# Fitting a helical minibinder to a bacterial Bro-N domain protein

The site on this bacterial Bro-N domain-containing protein posed a problem of mixed chemistry. Aromatic and aliphatic side chains from its helices and strands lay beside charged residues, so a binder had to cover nonpolar surface without stranding polar groups away from water.

Target sequence: MEQKLVVFQNKKIRRVMHNEEWWFSVVDVIEALTDSLKPRDYWYAMKIRVKSEDEVELSTICRQLKLESSDGKKYLTDCANTEGLFRIIQSIPSKKRKLNYQRSIKTFGI

Starting binder, a 70-residue minibinder: SSETKKKILKSLKKIVKKSASNPKDKKTVIKMISKVAQNAGDDDETKDQIIALIVIVKLVTSDEEEEEEE

Modelled complex:
């Protein structure tokens, strides 16, 4: 399984090709979108909040895949494909996201 | 219109998933997202979905935009 990085919002996001699609580290995406200093804690809290408020288990849309960390070791990491990210990103409150609609449209060039 | 937006979003998700690394498919996905944005109006749910799709497209179609910053 070959891990690659993509840069988004000046943050590095880990991804792997698995079963013919990209799977992304959820905590890396959350860090890039929220400026959280503790993105793993943010993700944990988000899973609890979404289960309580929406009766949705976000962990069921994730797959734990081994990803390389900054120390060079591989750890099981919650990853999501594009469908999973679509749901997870929408669960980030708009007040907490760095990107709003107008900025997203402008930076995307549409 | 809500049903139509859902169909467009489903089609966009399929294309993004299927065509992540092809530059020609990137242009097609961008055009489709632009059409959805034209029809968004003031619907906050649709706007949040468009934001999510834009993020996803950038994540899957990163065609070497990562700078060689060593």
């Amino acid at each position: 399984m070959e891990q690659k990085l993509v840069v988004f919002q000046n943050k590095k996001i880990r991804r792997v090709m698995h079963n013919e699609e990209w799977w992304f580290s959820v905590v890396d995406v959350i860090e890039a979108l929220t400026d959280s200093l503790k993105p793993r804690d943010y993700w944990y809290a988000m899973k609890i909040r979404v289960k309580s408020e929406d009766e949705v288990e976000l962990s069921t849309i994730c797959r734990q895949l081994k990803l390389e960390s900054s120390d060079g070791k591989k750890y099981l990491t919650d990853c999501a494909n594009t469908e999973g990210l679509f749901r997870i990103i929408q669960s980030i409150p708009s007040k907490k996201r760095k990107l709003n609609y107008q900025r997203s449209i402008k930076t995307f060039g549409i | 219109s809500s049903e139509t937006k859902k169909k467009i979003l489903k089609s966009l998700k399929k294309i993004v998933k299927k065509s992540a690394s092809n530059p020609k498919d990137k242009k097609t996905v961008i055009k489709m997202i632009s059409k959805v944005a034209q029809n968004a109006g003031d619907d906050d749910e649709t706007k949040d979905q468009i934001i999510a799709l834009i993020v996803i497209v950038k994540l899957v179609t990163s065609d070497e935009e990562e700078e060689e910053e060593e």

All structures and binding effects here came from computation, not measurement. Each candidate carried binder mutations made on the baseline, the best design up to that point.

## The third helix, the tail and the edges of the site

The first candidate changed lysine 47 to arginine, isoleucine 54 to glutamine and valine 55 to proline. Following these mutations, predicted binding was reduced. Arg47 lost target Tyr101, Gln54 lost target Ser104 and Phe108, and Pro55 kept target Phe8 but not Leu33 or Ile89. The binder also shifted. Proline disrupts helices and glutamine suits nonpolar surfaces poorly, but no single cause was isolated.

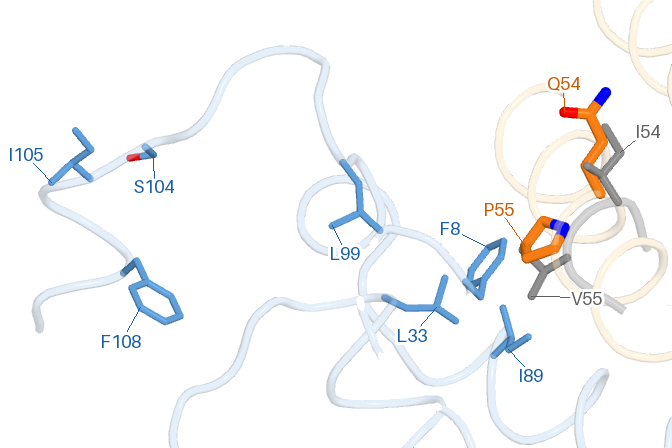
Valine 55 to proline and isoleucine 54 to glutamine near target Phe8, Leu33, Ile89 and Phe108, with old side chains gray, new ones orange and target residues blue. The close-ups each come from a single predicted structure, whose polar contacts are dashed; the text goes by what most predictions agree on, which may be fewer bonds.

Flag on lysine 13 to leucine, valine 16 to glutamine and glutamate 66 to isoleucine: a possible no-op for predicted affinity. Leu13 gave up target Phe86, while Gln16 settled against target Thr82. In the tail, Ile66 stayed on target Leu5 and Val7 and added a backbone hydrogen bond with Leu5. Gains and losses may have cancelled.

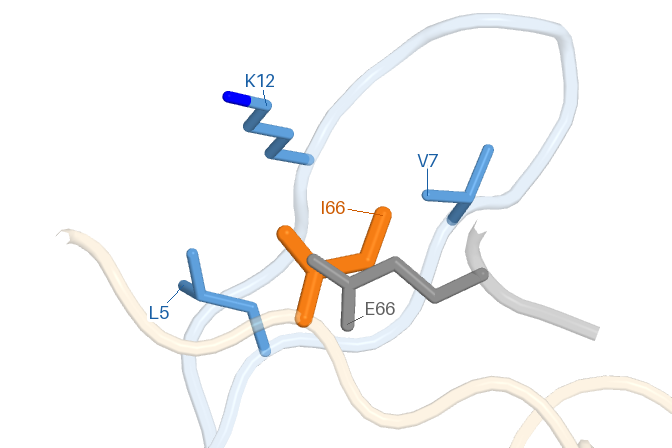
Glutamate 66 to isoleucine beside target Leu5, Val7 and Lys12, with the old binder laid onto the new pose.

For isoleucine 51 to glutamate, our calculations indicated a roughly neutral effect on complex formation. Isoleucine had rested on target Asn100 and Tyr101; glutamate lay against Leu99 and Tyr101 and hydrogen-bonded to the Tyr101 backbone. That polar partner plausibly offset the cost of placing a charge there.

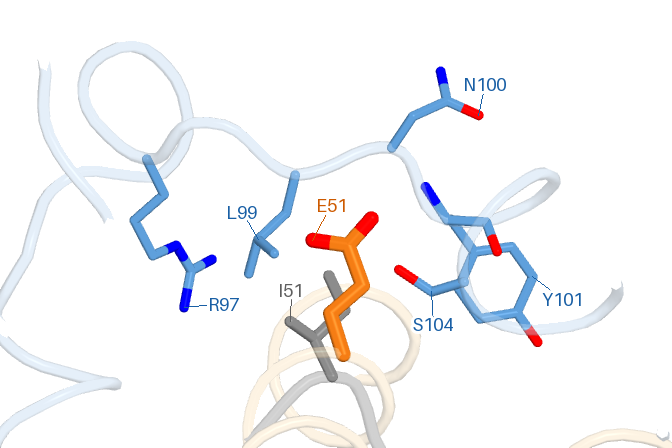
Isoleucine 51 to glutamate among target Arg97, Leu99, Asn100 and Tyr101.

Versus the baseline, the candidate with valine 55 to isoleucine, leucine 59 to histidine and glutamate 66 to tyrosine was predicted to be a far weaker binder. No reliable bound arrangement emerged. Val55 had sat among target Phe8, Leu33 and Ile89, and Leu59 against Phe8 and Phe24. Extra bulk or polarity may have spoiled that nonpolar fit, though the mutations could not be separated.

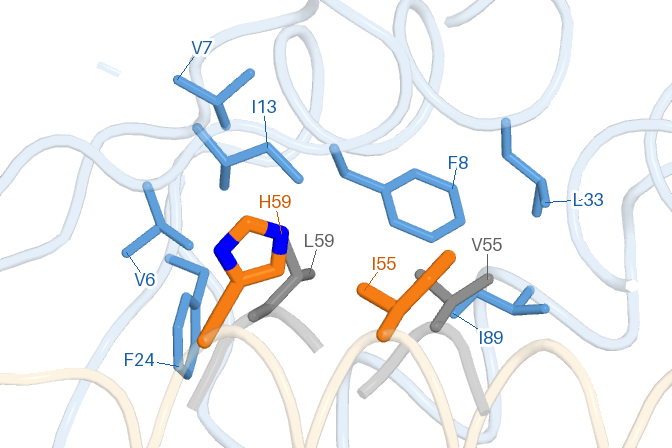
Leucine 59 to histidine and valine 55 to isoleucine near target Phe8, Phe24, Leu33 and Ile89.

Binding under glutamate 66 to glutamine was predicted to be preserved. Glutamine did not maintain the old contacts with target Leu5 and Val7, which suggested that they contributed little.

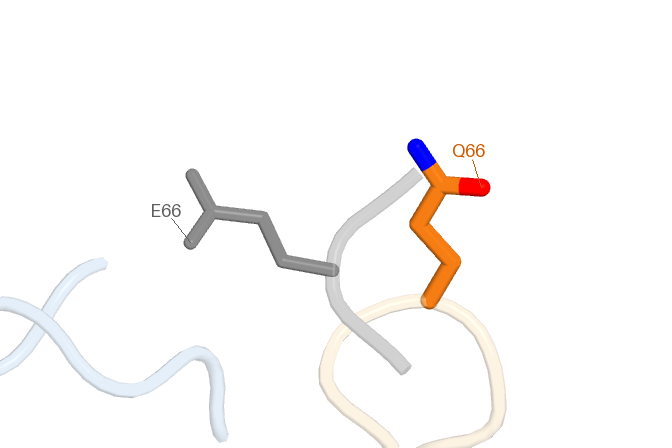
Glutamate 66 to glutamine, with the old binder laid onto the new pose and no target residue near enough to draw.

When lysine 17 to arginine was introduced, the modelled complex was about as tight as before. A salt bridge with target Glu21 gave way to simple contact with target Glu20. Water competes for peripheral ion pairs, which may explain the small effect.

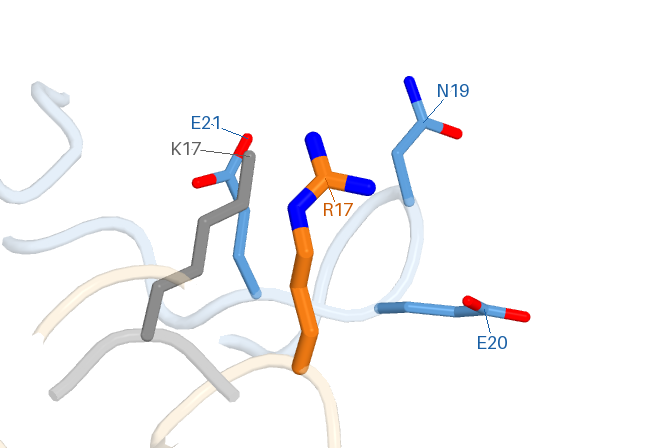
Lysine 17 to arginine beside target Asn19, Glu20 and Glu21, with the old binder laid onto the new pose.

Following glutamate 66 to alanine, predicted binding was essentially unaltered. Alanine, like glutamine, let go of target Leu5 and Val7, so neither charge nor length seemed necessary here. The starting design remained the baseline.

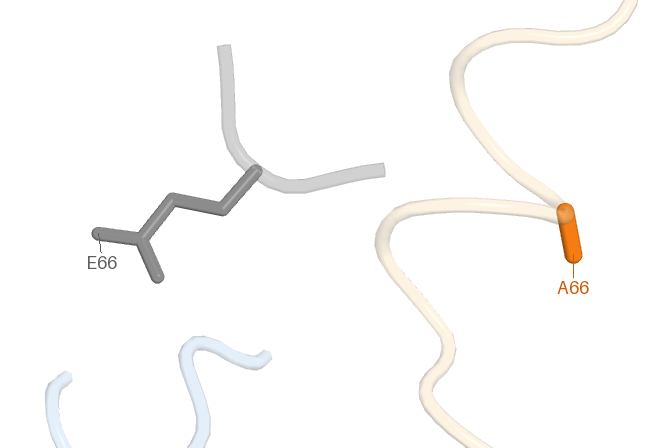
Glutamate 66 to alanine, with the old binder laid onto the new pose and no target residue within drawing range.

## Around target Phe86, Arg97 and Tyr101

Flag on alanine 20 to glutamine, isoleucine 50 to tryptophan and leucine 53 to valine: a predicted affinity gain. Alanine had only grazed target Trp22, whereas Gln20 lay against it and hydrogen-bonded to the backbone of target Glu20. Trp50 kept the contact with target Tyr101, now with an aromatic ring. Val53 drew back from target Phe86, while binder Lys5, Ile8 and Leu12 closed onto it. The smaller valine may have made room for the first helix, but the credit belonged to the set. All three mutations entered the baseline.

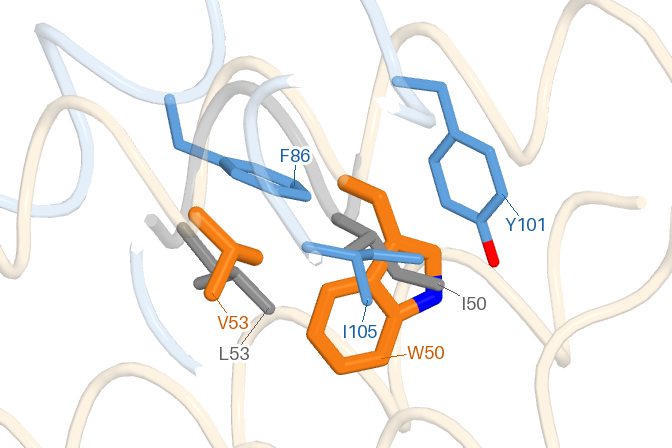
Isoleucine 50 to tryptophan and leucine 53 to valine near target Phe86, Tyr101 and Ile105.

For aspartate 48 to glutamate, our calculations indicated little effect on complex formation. The salt bridge with target Arg97 survived, presumably because the flexible arginine could meet either acid.

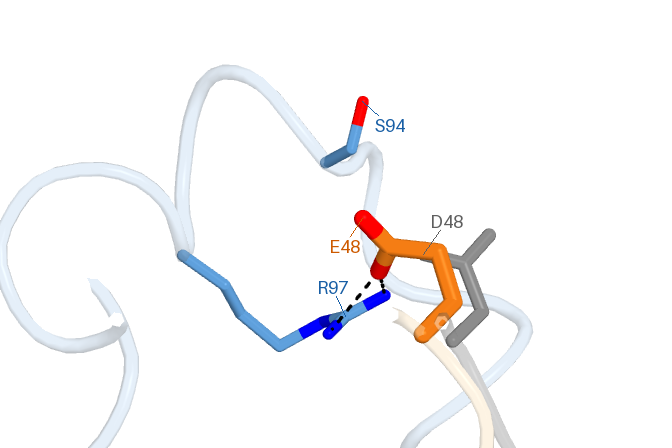
Aspartate 48 to glutamate beside target Ser94 and Arg97.

Versus the baseline, the candidate with lysine 5 to arginine, aspartate 48 to leucine and leucine 59 to aspartate was expected to bind far more weakly. The complex could not be modelled with confidence. Lys5 had touched target Phe86, Leu48 could not inherit the salt bridge with target Arg97, and Asp59 put a charge where leucine had met target Phe8 and Phe24. As with histidine, polarity at position 59 was a suspect, though not an isolated one.

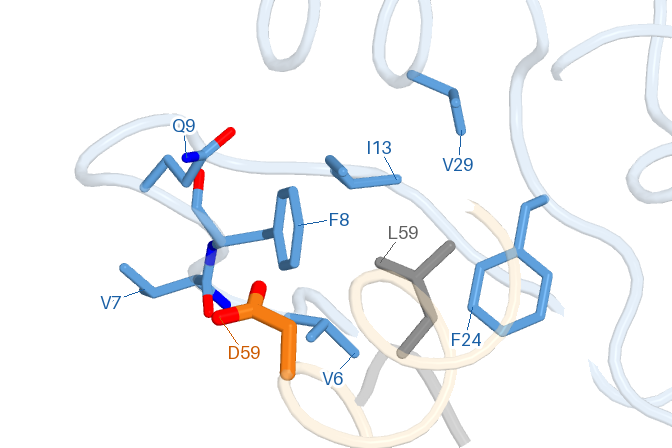
Leucine 59 to aspartate near target Phe8, Ile13 and Phe24, with the variant laid onto the earlier design's pose.

Binding under alanine 52 to threonine was computed to be about the same. Threonine retained target Phe86 and Ile89 and added a hydrogen bond to Gln90. Binder Lys47 and Trp50, however, came away from target Tyr101, perhaps cancelling the benefit.

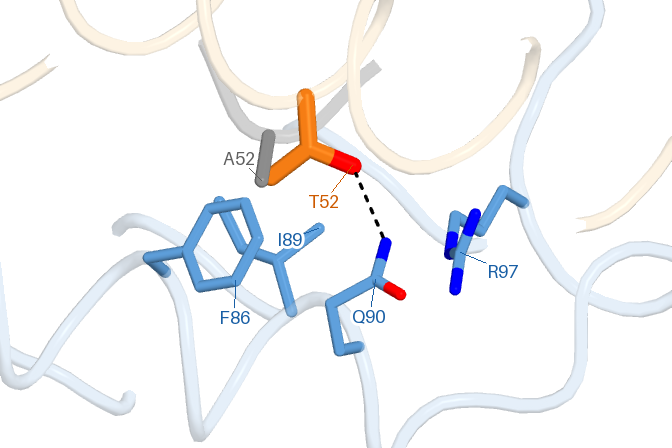
Alanine 52 to threonine among target Phe86, Ile89, Gln90 and Arg97.

When isoleucine 8 to leucine, glutamine 49 to glutamate and isoleucine 51 to glutamate were introduced, the predicted complex was little different. Leu8 loosened from target Phe86, Glu49 kept Phe86 and Gln90, and Glu51 formed a salt bridge with target Arg97. Binder Glu64 also paired with target Lys4 and Arg15. These ion pairs seemed only to balance lost packing on target Tyr101 and a lost hydrogen bond from the binder's Leu59 backbone to target Arg15.

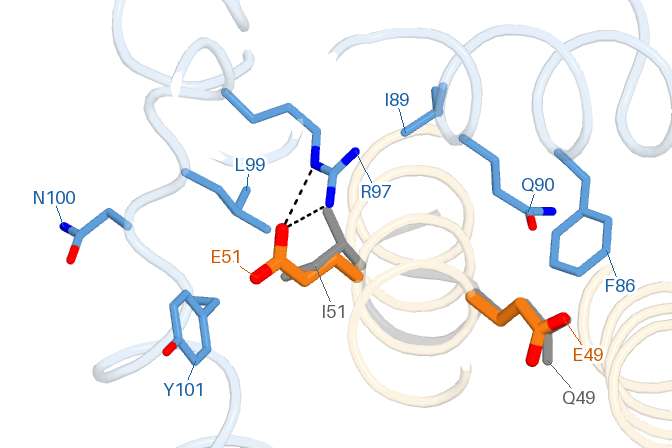
Isoleucine 51 to glutamate and glutamine 49 to glutamate near target Phe86, Gln90, Arg97 and Leu99.

Following lysine 47 to arginine, alanine 52 to leucine and glutamate 70 to lysine, predicted binding was largely unchanged. Arg47 stayed on target Tyr101, and position 70 remained clear of the target. Leu52 extended beyond target Phe86 and Ile89 to Gln90 and Arg97, but binder Trp50 lost Tyr101, and binder Lys5 and Gln49 lost Phe86. Added bulk appeared to trade one contact for another.

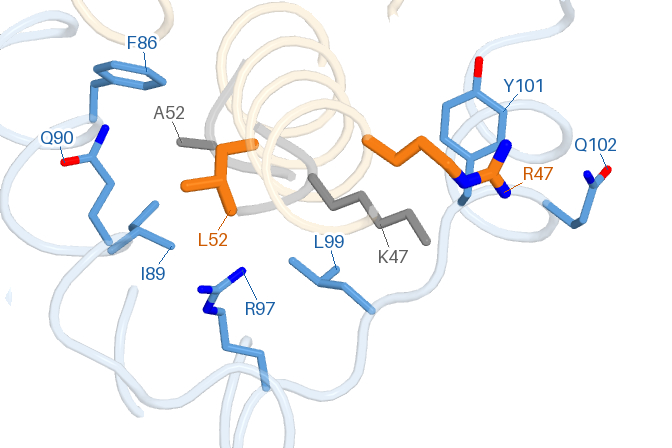
Alanine 52 to leucine and lysine 47 to arginine near target Phe86, Ile89, Arg97 and Tyr101.

Flag on lysine 13 to glutamate, glutamine 20 to glutamate and alanine 52 to valine: predicted affinity about level. Glu13 lost lysine's salt bridge with target Glu83, and the binder's Glu20 lost both target Trp22 and the backbone hydrogen bond. Val52 added target Gln90 to alanine's contacts. The binder shifted, with part of its first helix moving from target Phe86 toward Phe108 and Ile110, which may have compensated. The baseline stayed as it was.

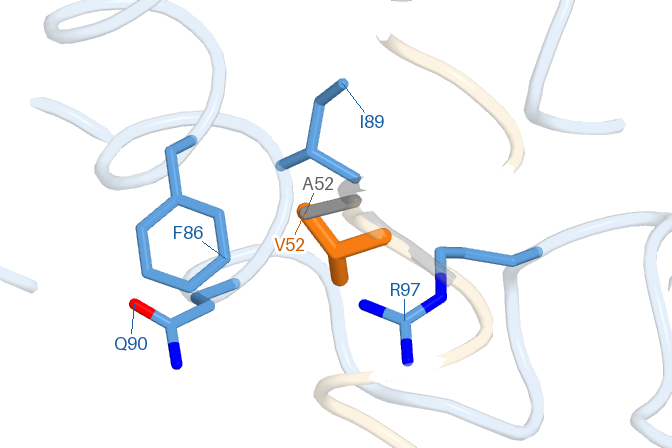
Alanine 52 to valine beside target Phe86, Ile89, Gln90 and Arg97.

## The first helix and the face toward target Phe8 and Phe108

For leucine 9 to tryptophan, our calculations indicated that complex formation was disfavored. The indole kept target Glu83 and Phe86 and reached Thr82, but binder Lys13 lost its salt bridge with Glu83, and binder Ile51 lost target Leu99. The large ring probably disturbed the surrounding fit more than its added surface repaid.

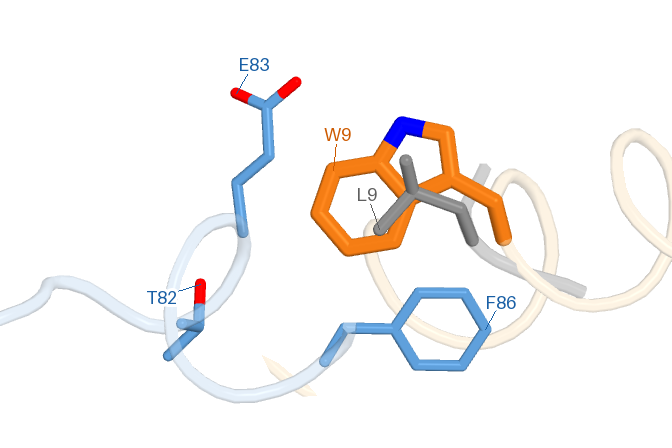
Leucine 9 to tryptophan beside target Thr82, Glu83 and Phe86.

Versus the baseline, the candidate with leucine 12 to methionine, lysine 47 to asparagine and lysine 58 to alanine was probably the weaker binder by prediction. Leu12 had rested on target Thr82 and Phe86, whereas methionine only brushed Phe86. Asn47 still met target Tyr101, and Ala58 still met target Phe8 and Phe108, though both offered less hydrocarbon to those rings than lysine had.

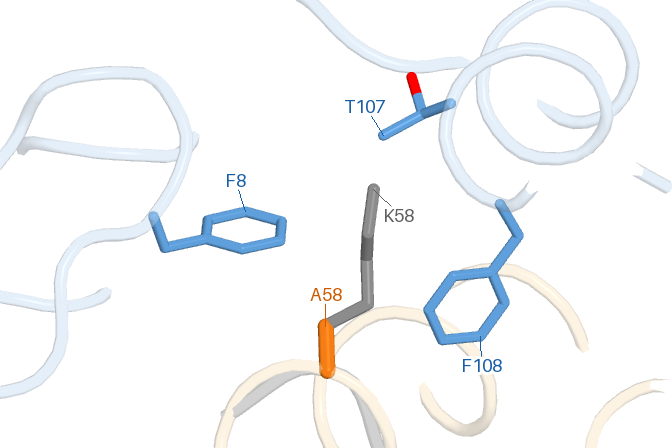
Lysine 58 to alanine near target Phe8, Thr107 and Phe108.

Binding under leucine 12 to methionine alone was predicted to improve, and this candidate became the baseline. Met12 again made only glancing contact with target Phe86, and binder Lys5 and Ile8 left that ring. Meanwhile, binder Gln20 gained target Glu21 and a hydrogen bond to the Trp22 backbone, and binder Ile33 reached target Ile110. Flexible methionine may have let the helices reseat, as its own contacts did not explain the gain. The preceding loss therefore pointed to position 47, position 58 or both.

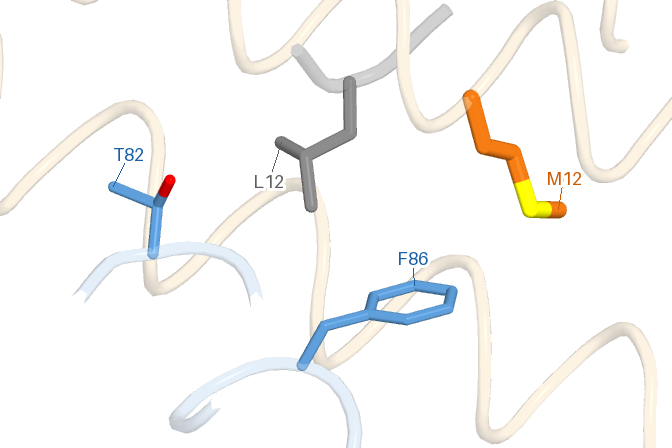
Leucine 12 to methionine beside target Thr82 and Phe86.

When isoleucine 51 to valine, lysine 58 to phenylalanine and glutamate 66 to methionine were introduced, the modelled complex was far weaker. Val51 kept target Tyr101 and exchanged Arg97 for Asn100, Phe58 kept target Phe8 and Phe108, and Met66 touched target Leu5. Elsewhere, binder Gln20 lost its hydrogen bond, Ile33 lost target Phe108, and Ile54 lost target Ile105. A rigid ring at position 58 might have pried the surfaces apart, but the contacts did not fully account for so large a drop.

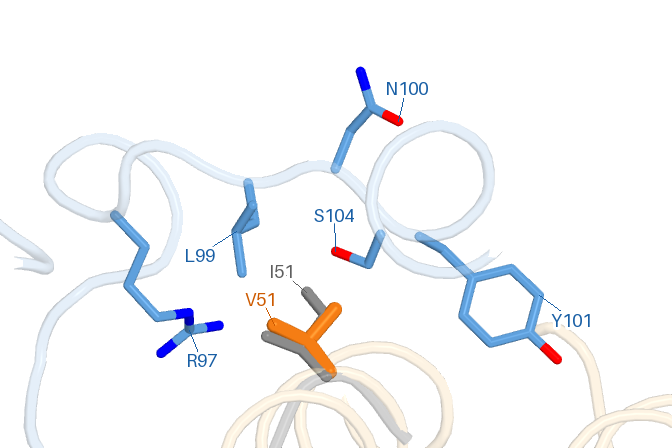
Isoleucine 51 to valine among target Arg97, Leu99, Asn100 and Tyr101.

## What the target wanted from a binder

The best design combined leucine 12 to methionine, alanine 20 to glutamine, isoleucine 50 to tryptophan and leucine 53 to valine. It was predicted to bind far better than the starting design, with a confidently modelled interface.

Final binder: SSETKKKILKSMKKIVKKSQSNPKDKKTVIKMISKVAQNAGDDDETKDQWIAVIVIVKLVTSDEEEEEEE

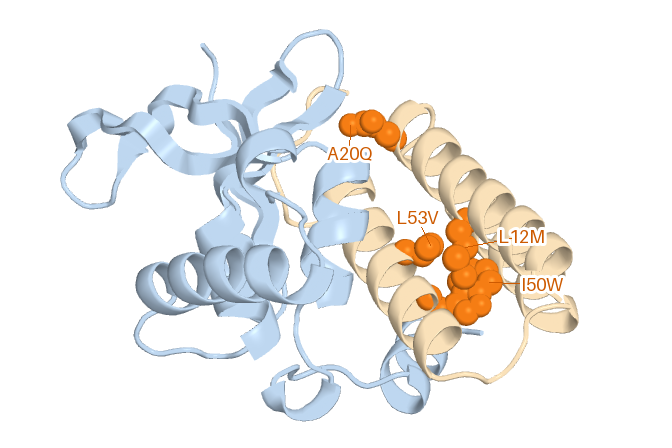
The whole final complex, with the target pale blue, the binder pale orange and side chains that differ from the start as orange spheres.

The predictions favored a nonpolar third helix as the core of the interface. Binder Val55, Leu59 and Val60 covered the target patch around Phe8 and Phe24, Ile56 lay on target Thr82, Leu85, Phe86 and Ile89, and Ile54 and Val57 joined the second helix's Ile30 and Ile33 on target Phe108.

Around that core, they favored flexible methionine at binder position 12 and, as a set, hydrogen-bonding glutamine at 20, aromatic tryptophan at 50 and compact valine at 53. Either acid at 48 paired with target Arg97, and the long lysine at 58 appeared worth keeping. Position 51 accepted glutamate, position 52 accepted threonine, leucine or valine, and the side chain at 66 seemed dispensable. Extra contacts at those positions brought no predicted gain.

The clearest single mutation to avoid was tryptophan at position 9. On evidence from combined mutations only, the predictions also argued against polar residues at 54 or 59, proline or added bulk at 55, and alanine or phenylalanine at 58.